# Minibinder edits against a Bacillaceae DUF2507 protein

Target, a DUF2507 domain-containing protein from Bacillaceae (possibly a single domain of it): MMNGNDILKTPGNISGFGYELLRNDLLSELLGKEQHDILYWAGKMIARKYPLATFEEIIEFFESAGWGTLTVVEEKKQEVHFVLTSELVTYRNQHKKDVSYQLEAGFLAMQIQQQIDVIAETYEEQSKRSDKVKFQVKWDLKDPVTKK

Starting design, an 89-residue minibinder: SDEKAKKLLRVMIKLSKELIKNKRMRPRMKKLFRKLIKRLKKILKANDSEALAKAFAKGRIVAIVVKDEMNEAGVESPLYDQVIDVLNQ

Backbone model:
Amino acid sequence: MMNGNDILKTPGNISGFGYELLRNDLLSELLGKEQHDILYWAGKMIARKYPLATFEEIIEFFESAGWGTLTVVEEKKQEVHFVLTSELVTYRNQHKKDVSYQLEAGFLAMQIQQQIDVIAETYEEQSKRSDKVKFQVKWDLKDPVTKK
Amino acid sequence: SDEKAKKLLRVMIKLSKELIKNKRMRPRMKKLFRKLIKRLKKILKANDSEALAKAFAKGRIVAIVVKDEMNEAGVESPLYDQVIDVLNQ
């Protein structure tokens, strides 16, 4: 069973430095100035590979992936708002320039799109020295997912 | 080689310009293409071997992203085939 909750919980204390080395140093260097757009697409690709049925499952995925604690803060007819917090989010916002959460943004967009069957887009919002990241996932009921 | 990289960048610019004009492409993707055109033109103008090599190294990743978005929109283009041809040389 891929639900290795005991394994993920027990060895899930990966070094924050090691994770940041891959996510923000190596990947940023390889992707360069296109990083924001490529990461958004990569997030959509991950969501297609791991489709989730509910907001609760998305939140659990964020914890399991080490992306942080995701909270639904507002739910409207054609949009939903999330807030992401973690020690890594706080660290990055204090110590790094040009921080990107587009991976998470693209993931949210595609997960929501798959759940509601209309085209969805996610807009990332950060404030200077904030300990959180806001995501606004928006869709228009006039833009159905057409064909697969 | 620098000439191979320049060829890739020029064809990618042509493809991006074509896709921007296509009504089926998502607005977010058109924005990506405008940024890509601007950046690739800068690299070509500067004629810096390191920048050209970095751009060429990312070429296949960018092509994969572009193809995925073209497929989602139901768009095809012979220019994409030319991009792949240059990458496979």

The site is mostly helical. On the target, Leu31, Ile38, Tyr40 and Trp41 offer nonpolar surface, Glu34, Asp37 and the strand residue Glu121 carry negative charge, and Lys44 and Arg48 carry positive charge. The starting binder meets them with helix 2, helix 3 and the loop holding Arg26. Its basic side chains pair with the target's acids, its acidic ones pair with Lys44 and Arg48, and its Ile64 and Val65 lie against Trp41.

All structures and binding effects described here come from computation, not experiment. Each trial makes one edit to the template, meaning the best design so far, and is compared with it.

## Trial 1: L36V

The predicted binding call for L36V is essentially no change. Neither leucine nor the shorter valine at this helix 2 position keeps a steady contact with the target, so trimming the side chain seems to cost little. The template keeps Leu36.

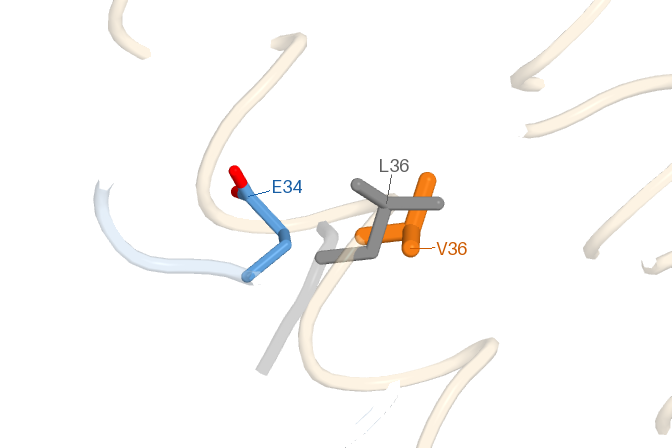
L36V near the target's Glu34, with the old side chain in gray, the new one in orange and target residues in blue. In every panel, a dashed line is a polar contact in that particular model; some don't hold up in repeat predictions, and the text doesn't count them.

## Trial 2: I64A

By the model's reckoning, the I64A variant is a stronger binder than the template. Ile64, on helix 3, rests against the target's Trp41, and alanine still does. Two hydrogen bonds disappear, from binder Arg26 to target Gln113 and from binder Asp68 to Trp41. The contacts do not explain the gain, though a smaller side chain may let the helix settle more comfortably against the bulky indole ring. I64A joins the template.

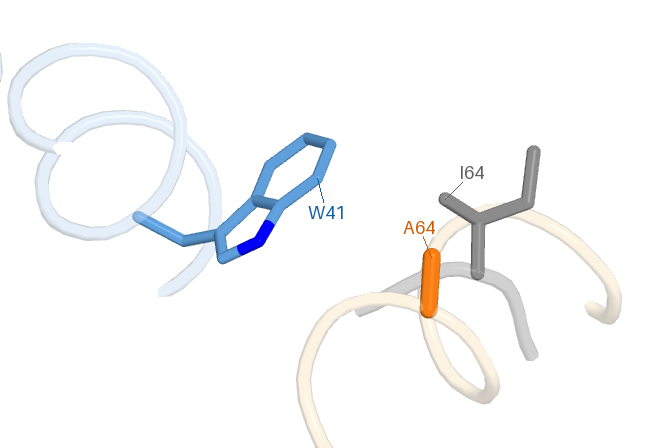
I64A beside the target's Trp41.

## Trial 3: Q82E

Variant Q82E, modelled against the target, shows about the same affinity. The edit adds a negative charge to helix 4, where neither glutamine nor glutamate has a lasting contact with the target. Gln82 stays.

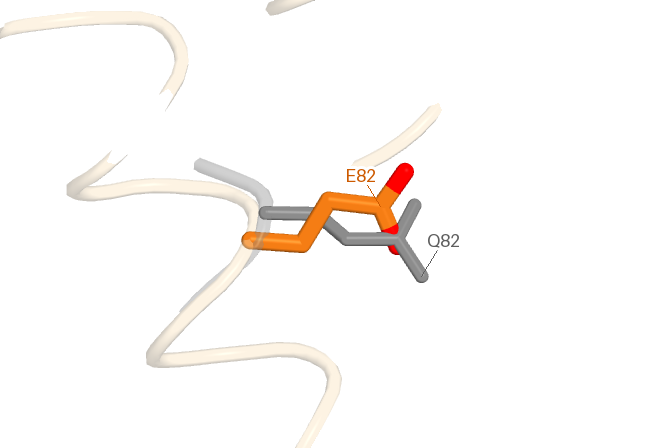
Q82E, with no target residue close enough to draw.

## Trial 4: K31R

With K31R present, the binder's hold on the target is expected to stay much as it is. This helix 2 edit preserves the positive charge, and neither side chain engages the target steadily, so arginine's extra hydrogen-bonding capacity appears to go unused. Lys31 stays.

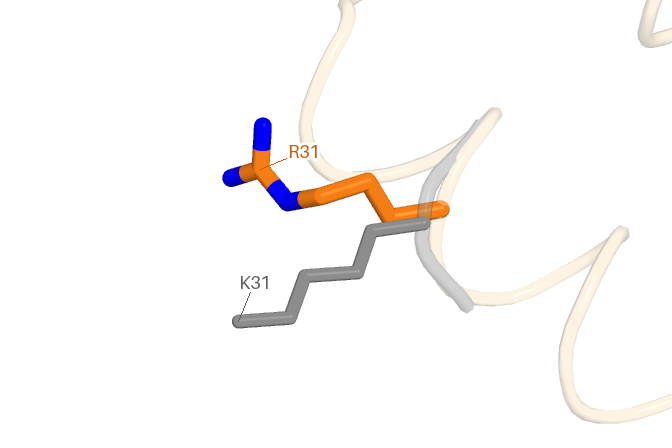
K31R, with no target residue within drawing range.

## Trial 5: K58Y

Predicted binding, given K58Y, drops sharply. Lys58, on helix 3, lies against the target's Leu31, hydrogen-bonds to that residue's backbone and forms a salt bridge with Glu34. With tyrosine, the model cannot place the binder reliably, so the new contacts are unknown. A rigid, neutral ring is probably a poor substitute for a flexible chain with a charged tip. The template keeps Lys58.

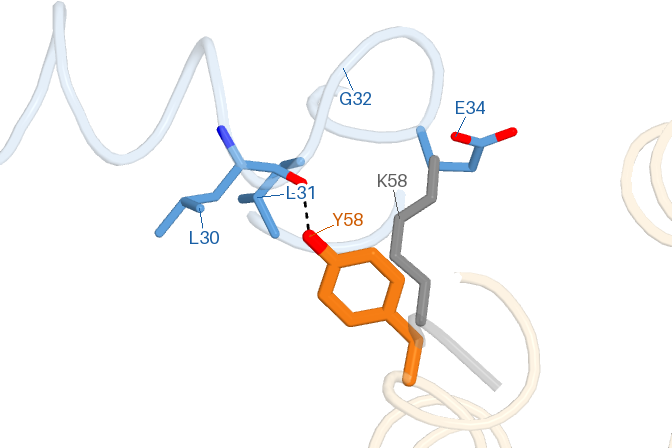
K58Y with the target's Leu30, Leu31, Gly32 and Glu34.

## Trial 6: V65F

Against the target, the V65F variant is predicted to perform worse than the template. Val65, on helix 3, touches the target's Trp41, whereas phenylalanine reaches Ile38, Ala42 and Met45 as well. Binder Arg28 gains a hydrogen bond to target Tyr40, and binder Glu69 meets Trp41, but binder Ile61 leaves Ile38 and Asp68 no longer rests on Trp41. The ring may win its wider contact by displacing its neighbours. Val65 stays.

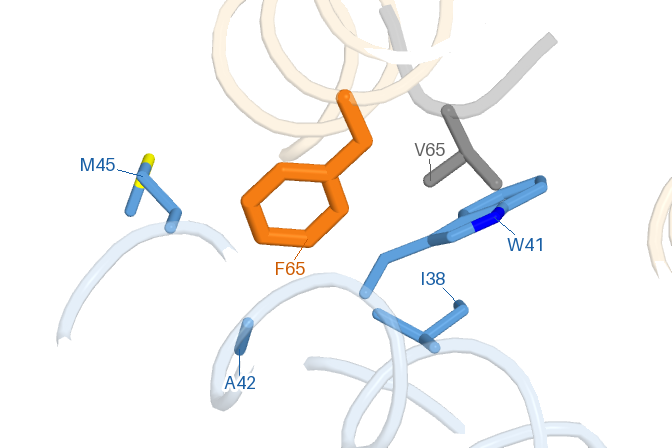
V65F among the target's Ile38, Trp41, Ala42 and Met45.

## Trial 7: R39L

The computed binding call for R39L is a loss. Arg39, on helix 2, lies along the target's Lys33 and Glu34 and makes a salt bridge with Glu34. Leucine still touches Glu34 but cannot pair with its charge, and binder Lys58 also loses its hold on target Leu31. New contacts from binder Lys31 and Lys35 to target Asp37, and from binder Asp68 to Trp41, apparently do not compensate. Arg39 stays.

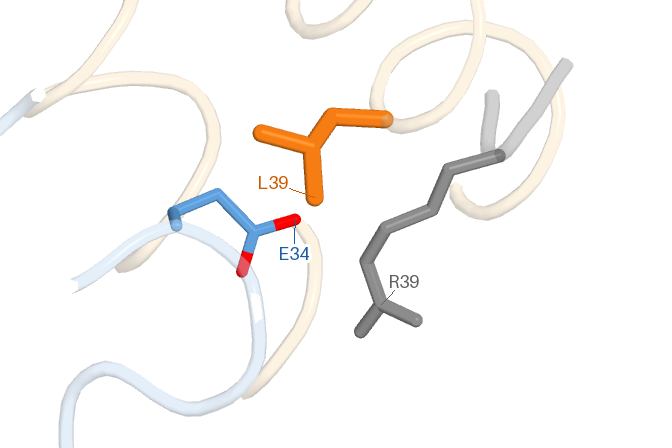
R39L beside the target's Glu34, with the old binder laid onto the new pose.

## Trial 8: R28A

By the model's reckoning, R28A makes a far weaker binder than the template. Arg28, on helix 2, lies against the target's Tyr40 and Glu121, forms a salt bridge with Glu121, and hydrogen-bonds to Gln102 and the backbone of Thr122. A methyl group can offer none of those polar links, and the variant has no dependable docking position, which suggests that the arginine is an anchor. It stays.

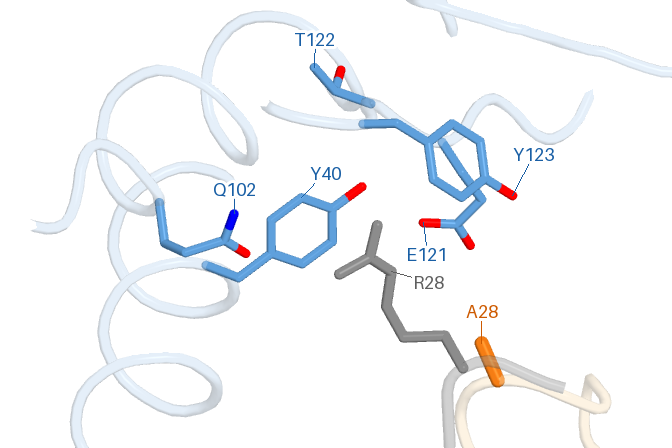
R28A with the target's Tyr40, Gln102, Glu121, Thr122 and Tyr123.

## Trial 9: S16Y

Variant S16Y, modelled against the target, shows a large gain in affinity. Position 16 is on helix 1, and neither serine nor tyrosine has a steady target contact. The changes appear elsewhere: binder Arg28 gains a hydrogen bond to target Tyr40, and both Arg28 and Met29 settle against Trp41, while binder Ile61 comes away from Ile38 and Asp68 from Trp41. The ring may act indirectly, by adjusting how the binder's own helices fit together. S16Y is carried forward alongside I64A.

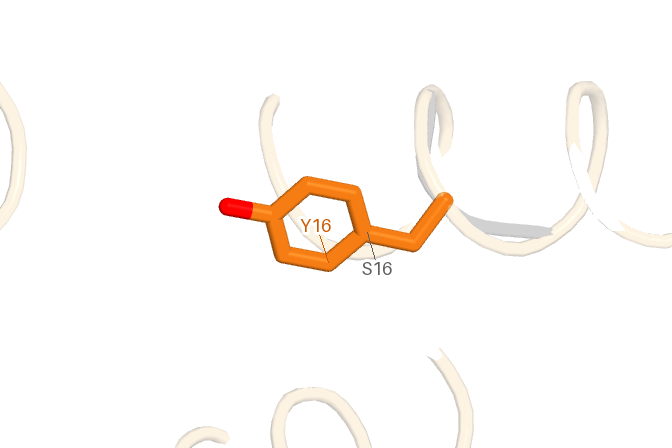
S16Y, with the old binder laid onto the new pose and no target residue near enough to draw.

## Trial 10: D68W

With D68W present, the binder's hold is expected to loosen greatly. Asp68, on helix 3, sits against the target's Met45 and Arg48 and pairs with the charge of Arg48. Tryptophan instead touches Trp41, Lys44 and Met110, and the binder shifts on the target. Binder Ile61 regains Ile38, but Arg28 and Met29 leave Trp41, and Leu32 leaves Ile38. Both the lost salt bridge and the added bulk are plausible causes. Asp68 stays.

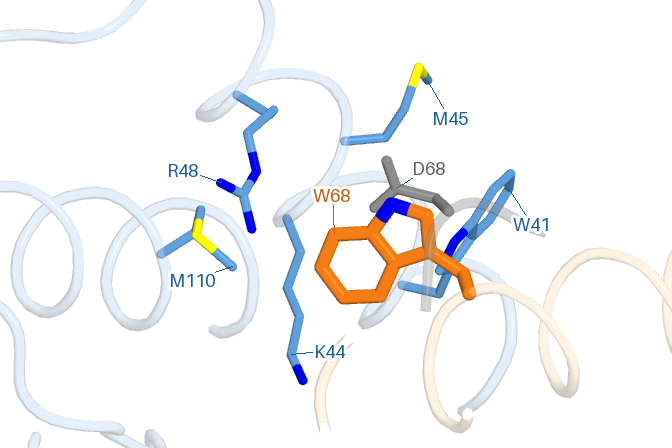
D68W with the target's Trp41, Lys44, Met45, Arg48 and Met110.

## Trial 11: R26L

Predicted binding, given R26L, falls steeply. Arginine and leucine at this loop position both rest on the target's Trp41 and Ile119, so the steady contacts do not account for the loss. The target's Glu121 and Asp143 are nearby, however, and removing a positive charge beside them may matter. Arg26 stays.

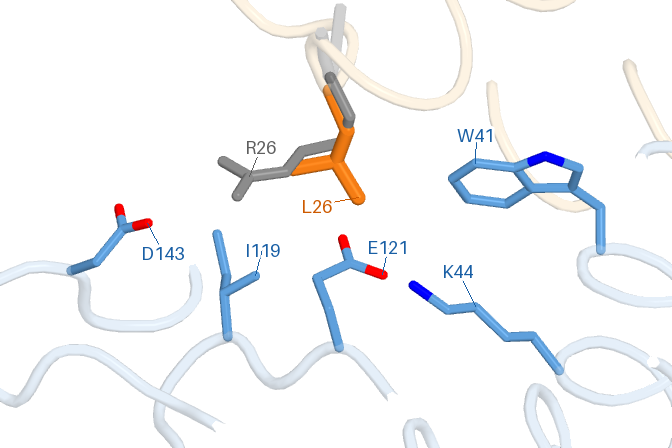
R26L with the target's Trp41, Lys44, Ile119, Glu121 and Asp143.

## Trial 12: N71H

Against the target, the N71H variant is predicted to perform on par with the template. Asn71, on helix 3, leans on the target's terminal Lys148, which histidine only grazes. That contact seems to contribute little. Asn71 stays.

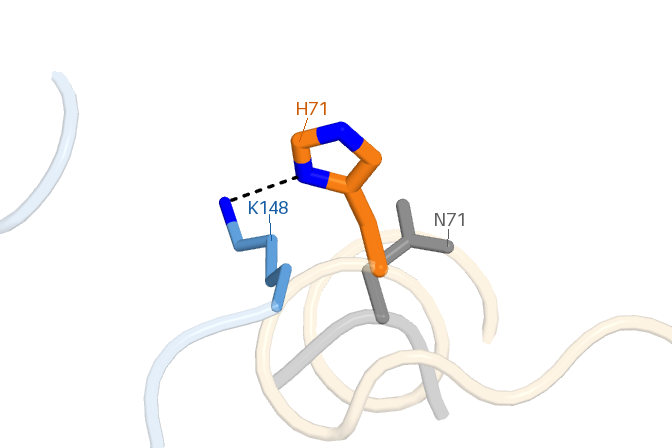
N71H beside the target's Lys148.

## Trial 13: M29F

The predicted binding call for M29F is a large loss. Both side chains at this helix 2 position lie against the target's Trp41. With phenylalanine, though, binder Arg28 loses its hydrogen bond to target Gln102, and binder Leu32 loses contact with Ile38. Flexible methionine can probably mould itself to the indole where a stiff ring unsettles the helix. Met29 stays.

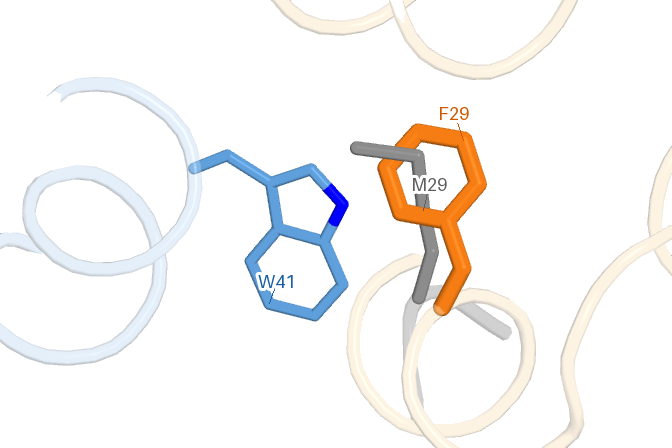
M29F against the target's Trp41.

## Trial 14: I84E

By the model's reckoning, the I84E variant binds more strongly than the template. Neither residue at this helix 4 position has a steady target contact, and two salt bridges vanish elsewhere, from binder Arg28 to target Glu121 and from binder Glu69 to target Lys44. The contacts leave the gain unexplained. I84E joins I64A and S16Y in the template.

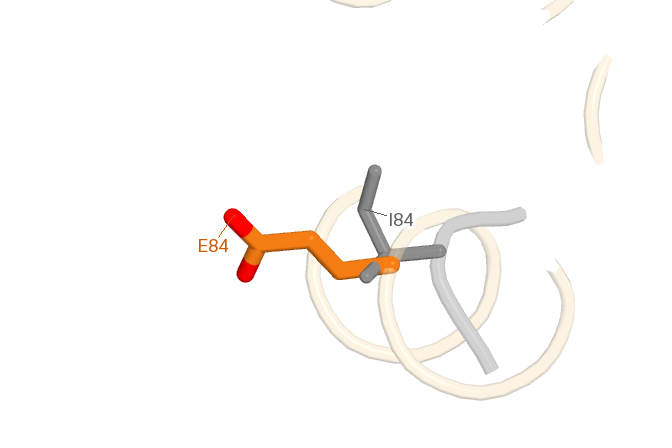
I84E, with no target residue close enough to show.

## Trial 15: R28Y

Variant R28Y, modelled against the target, shows a large loss in affinity. In the current template, Arg28 lies against the target's Tyr40 and Trp41 and hydrogen-bonds to Tyr40, Gln102 and the Thr122 backbone. Tyrosine keeps only the Trp41 contact. Binder Arg26 also leaves Trp41, and binder Glu72 loses a hydrogen bond to target Gln113. Bulk and one hydroxyl apparently cannot replace arginine's several hydrogen-bond donors, and Arg28 stays.

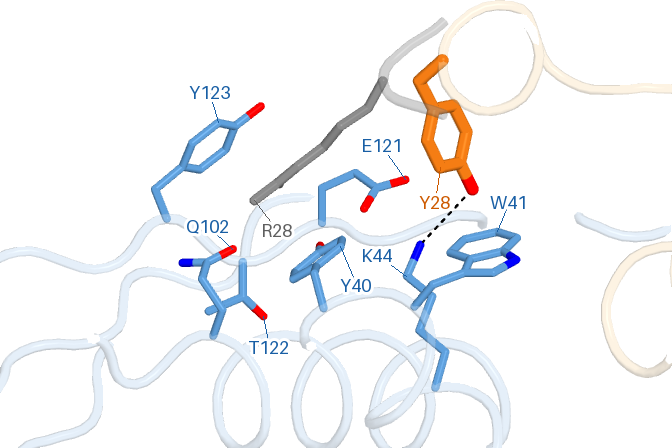
R28Y with target residues including Tyr40, Trp41, Gln102 and Thr122.

## Trial 16: R28E

With R28E present, the binder's hold is expected to weaken markedly. Glutamate keeps none of the arginine's contacts and puts a negative charge close to the target's Glu121. The salt bridge from binder Arg26 to target Asp143 goes too, as does the bond from binder Glu72 to Gln113. Repulsion probably adds to the cost of the missing hydrogen bonds. Arg28 stays.

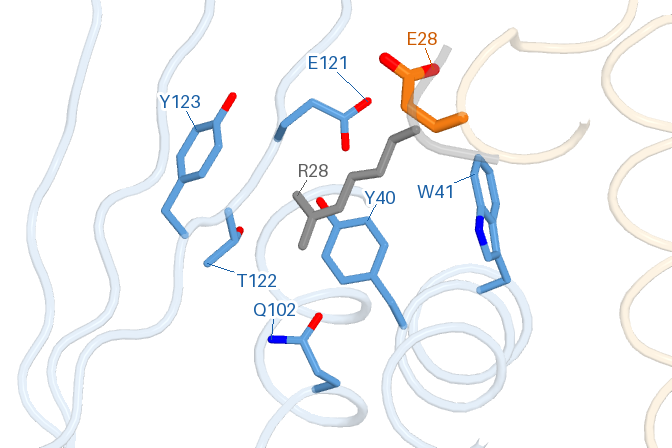
R28E with target residues including Tyr40, Gln102, Glu121 and Thr122.

## Trial 17: R28T

Predicted binding, given R28T, drops a long way. Threonine is polar but seems too short to reach the arginine's hydrogen-bond partners, and it only brushes the target's Trp41. Binder Arg26 loses Ile119 and Asp143, and Glu72 again loses Gln113. Small, aromatic, acidic and short polar replacements have all fared poorly, which points to a need for arginine's reach and donors together. Arg28 stays.

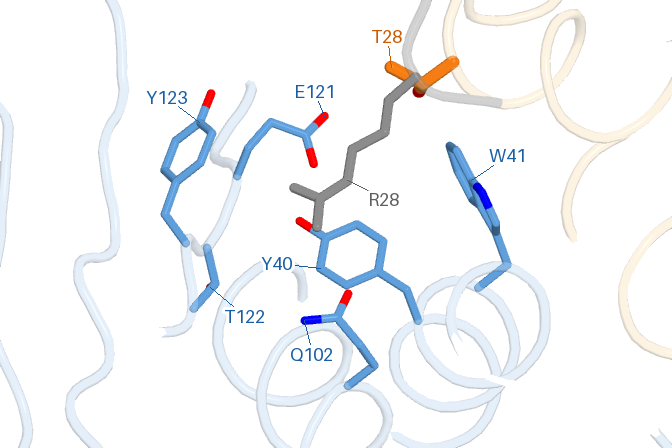
R28T with target residues including Tyr40, Trp41, Gln102 and Thr122.

## Trial 18: L32F

Against the target, the L32F variant is predicted to perform far worse than the template. Leu32, on helix 2, fits against the target's Glu34, Asp37 and Ile38, and phenylalanine trades Glu34 for Trp41. Binder Arg28 regains its salt bridge with Glu121, but binder Arg26, Leu36 and Ile61 come away from Trp41, Glu34 and Leu30, respectively. The larger ring likely crowds the interface. Leu32 stays.

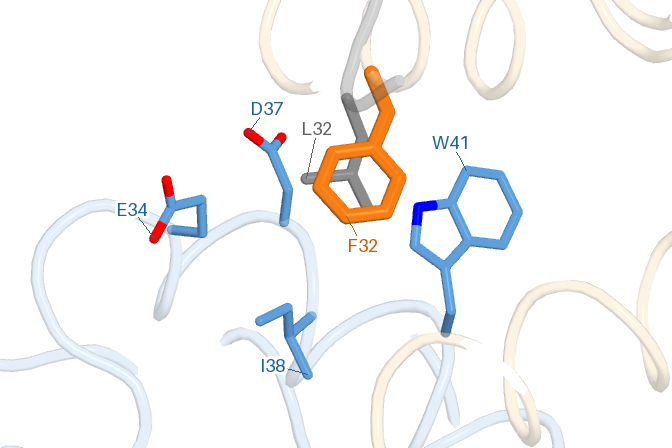
L32F with the target's Glu34, Asp37, Ile38 and Trp41.

## Trial 19: Y16Q

The computed binding call for Y16Q is a large loss. Glutamine, like tyrosine, has no steady target contact from helix 1. Binder Arg26 loses Trp41 and Asp143, and binder Ile61 loses Leu30, while salt bridges form from binder Arg28 to Glu121 and from binder Glu69 and Glu72 to Lys44. Tyrosine outperforms both serine and glutamine, consistent with a large ring supporting the binder's shape from within. Tyr16 stays.

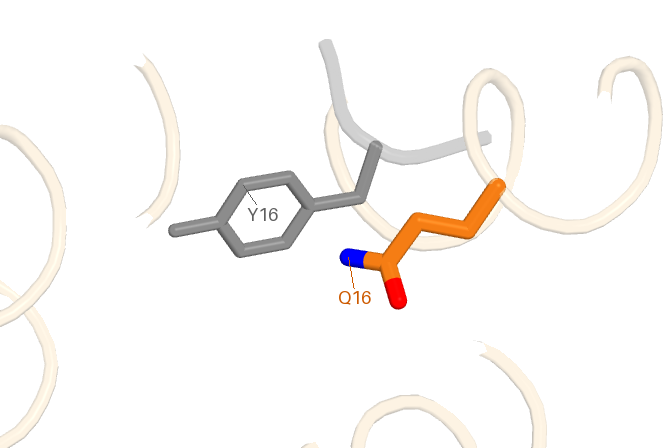
Y16Q, with no target residue near enough to draw.

## The best design

The best design is the template from trial 14, carrying S16Y, I64A and I84E. It is predicted to bind far better than the starting design, and its interface is modelled with confidence.

Final sequence: SDEKAKKLLRVMIKLYKELIKNKRMRPRMKKLFRKLIKRLKKILKANDSEALAKAFAKGRIVAAVVKDEMNEAGVESPLYDQVEDVLNQ

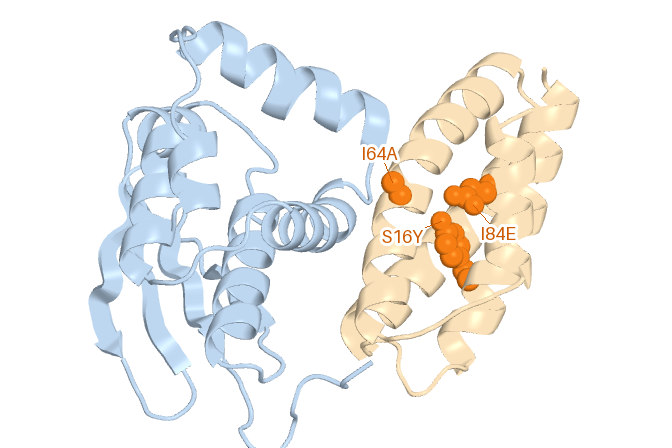
The whole final complex, with the target in pale blue, the binder in pale orange and side chains that differ from the start as orange spheres.

## What this target wants from a binder

The predictions favor modest, adaptable nonpolar side chains around the target's Trp41 and Ile38: methionine at binder position 29, leucine at 32 and valine at 65, with alanine preferred over isoleucine at 64. Phenylalanine at 29, 32 or 65 is best avoided, even where it touches more of the target.

Around that centre, they favor specific charged residues. Binder Arg28 tolerates none of the replacements tried, probably because it bonds to the target's Tyr40, Gln102 and Thr122 backbone at once. Binder Arg26 pairs with Glu121 and Asp143, Arg39 and Lys58 with Glu34, and Asp68 with Arg48. Nonpolar or aromatic swaps at these positions all lower predicted binding. Further salt bridges, from binder Lys35 to Asp37, Lys54 to Glu29, and Glu69 and Glu72 to Arg48, are present but untested by edits.

Away from the interface, the predictions favor Tyr16 and Glu84 in the binder, for reasons that direct contacts do not reveal. The edits tried at binder positions 31, 36, 71 and 82 make little predicted difference.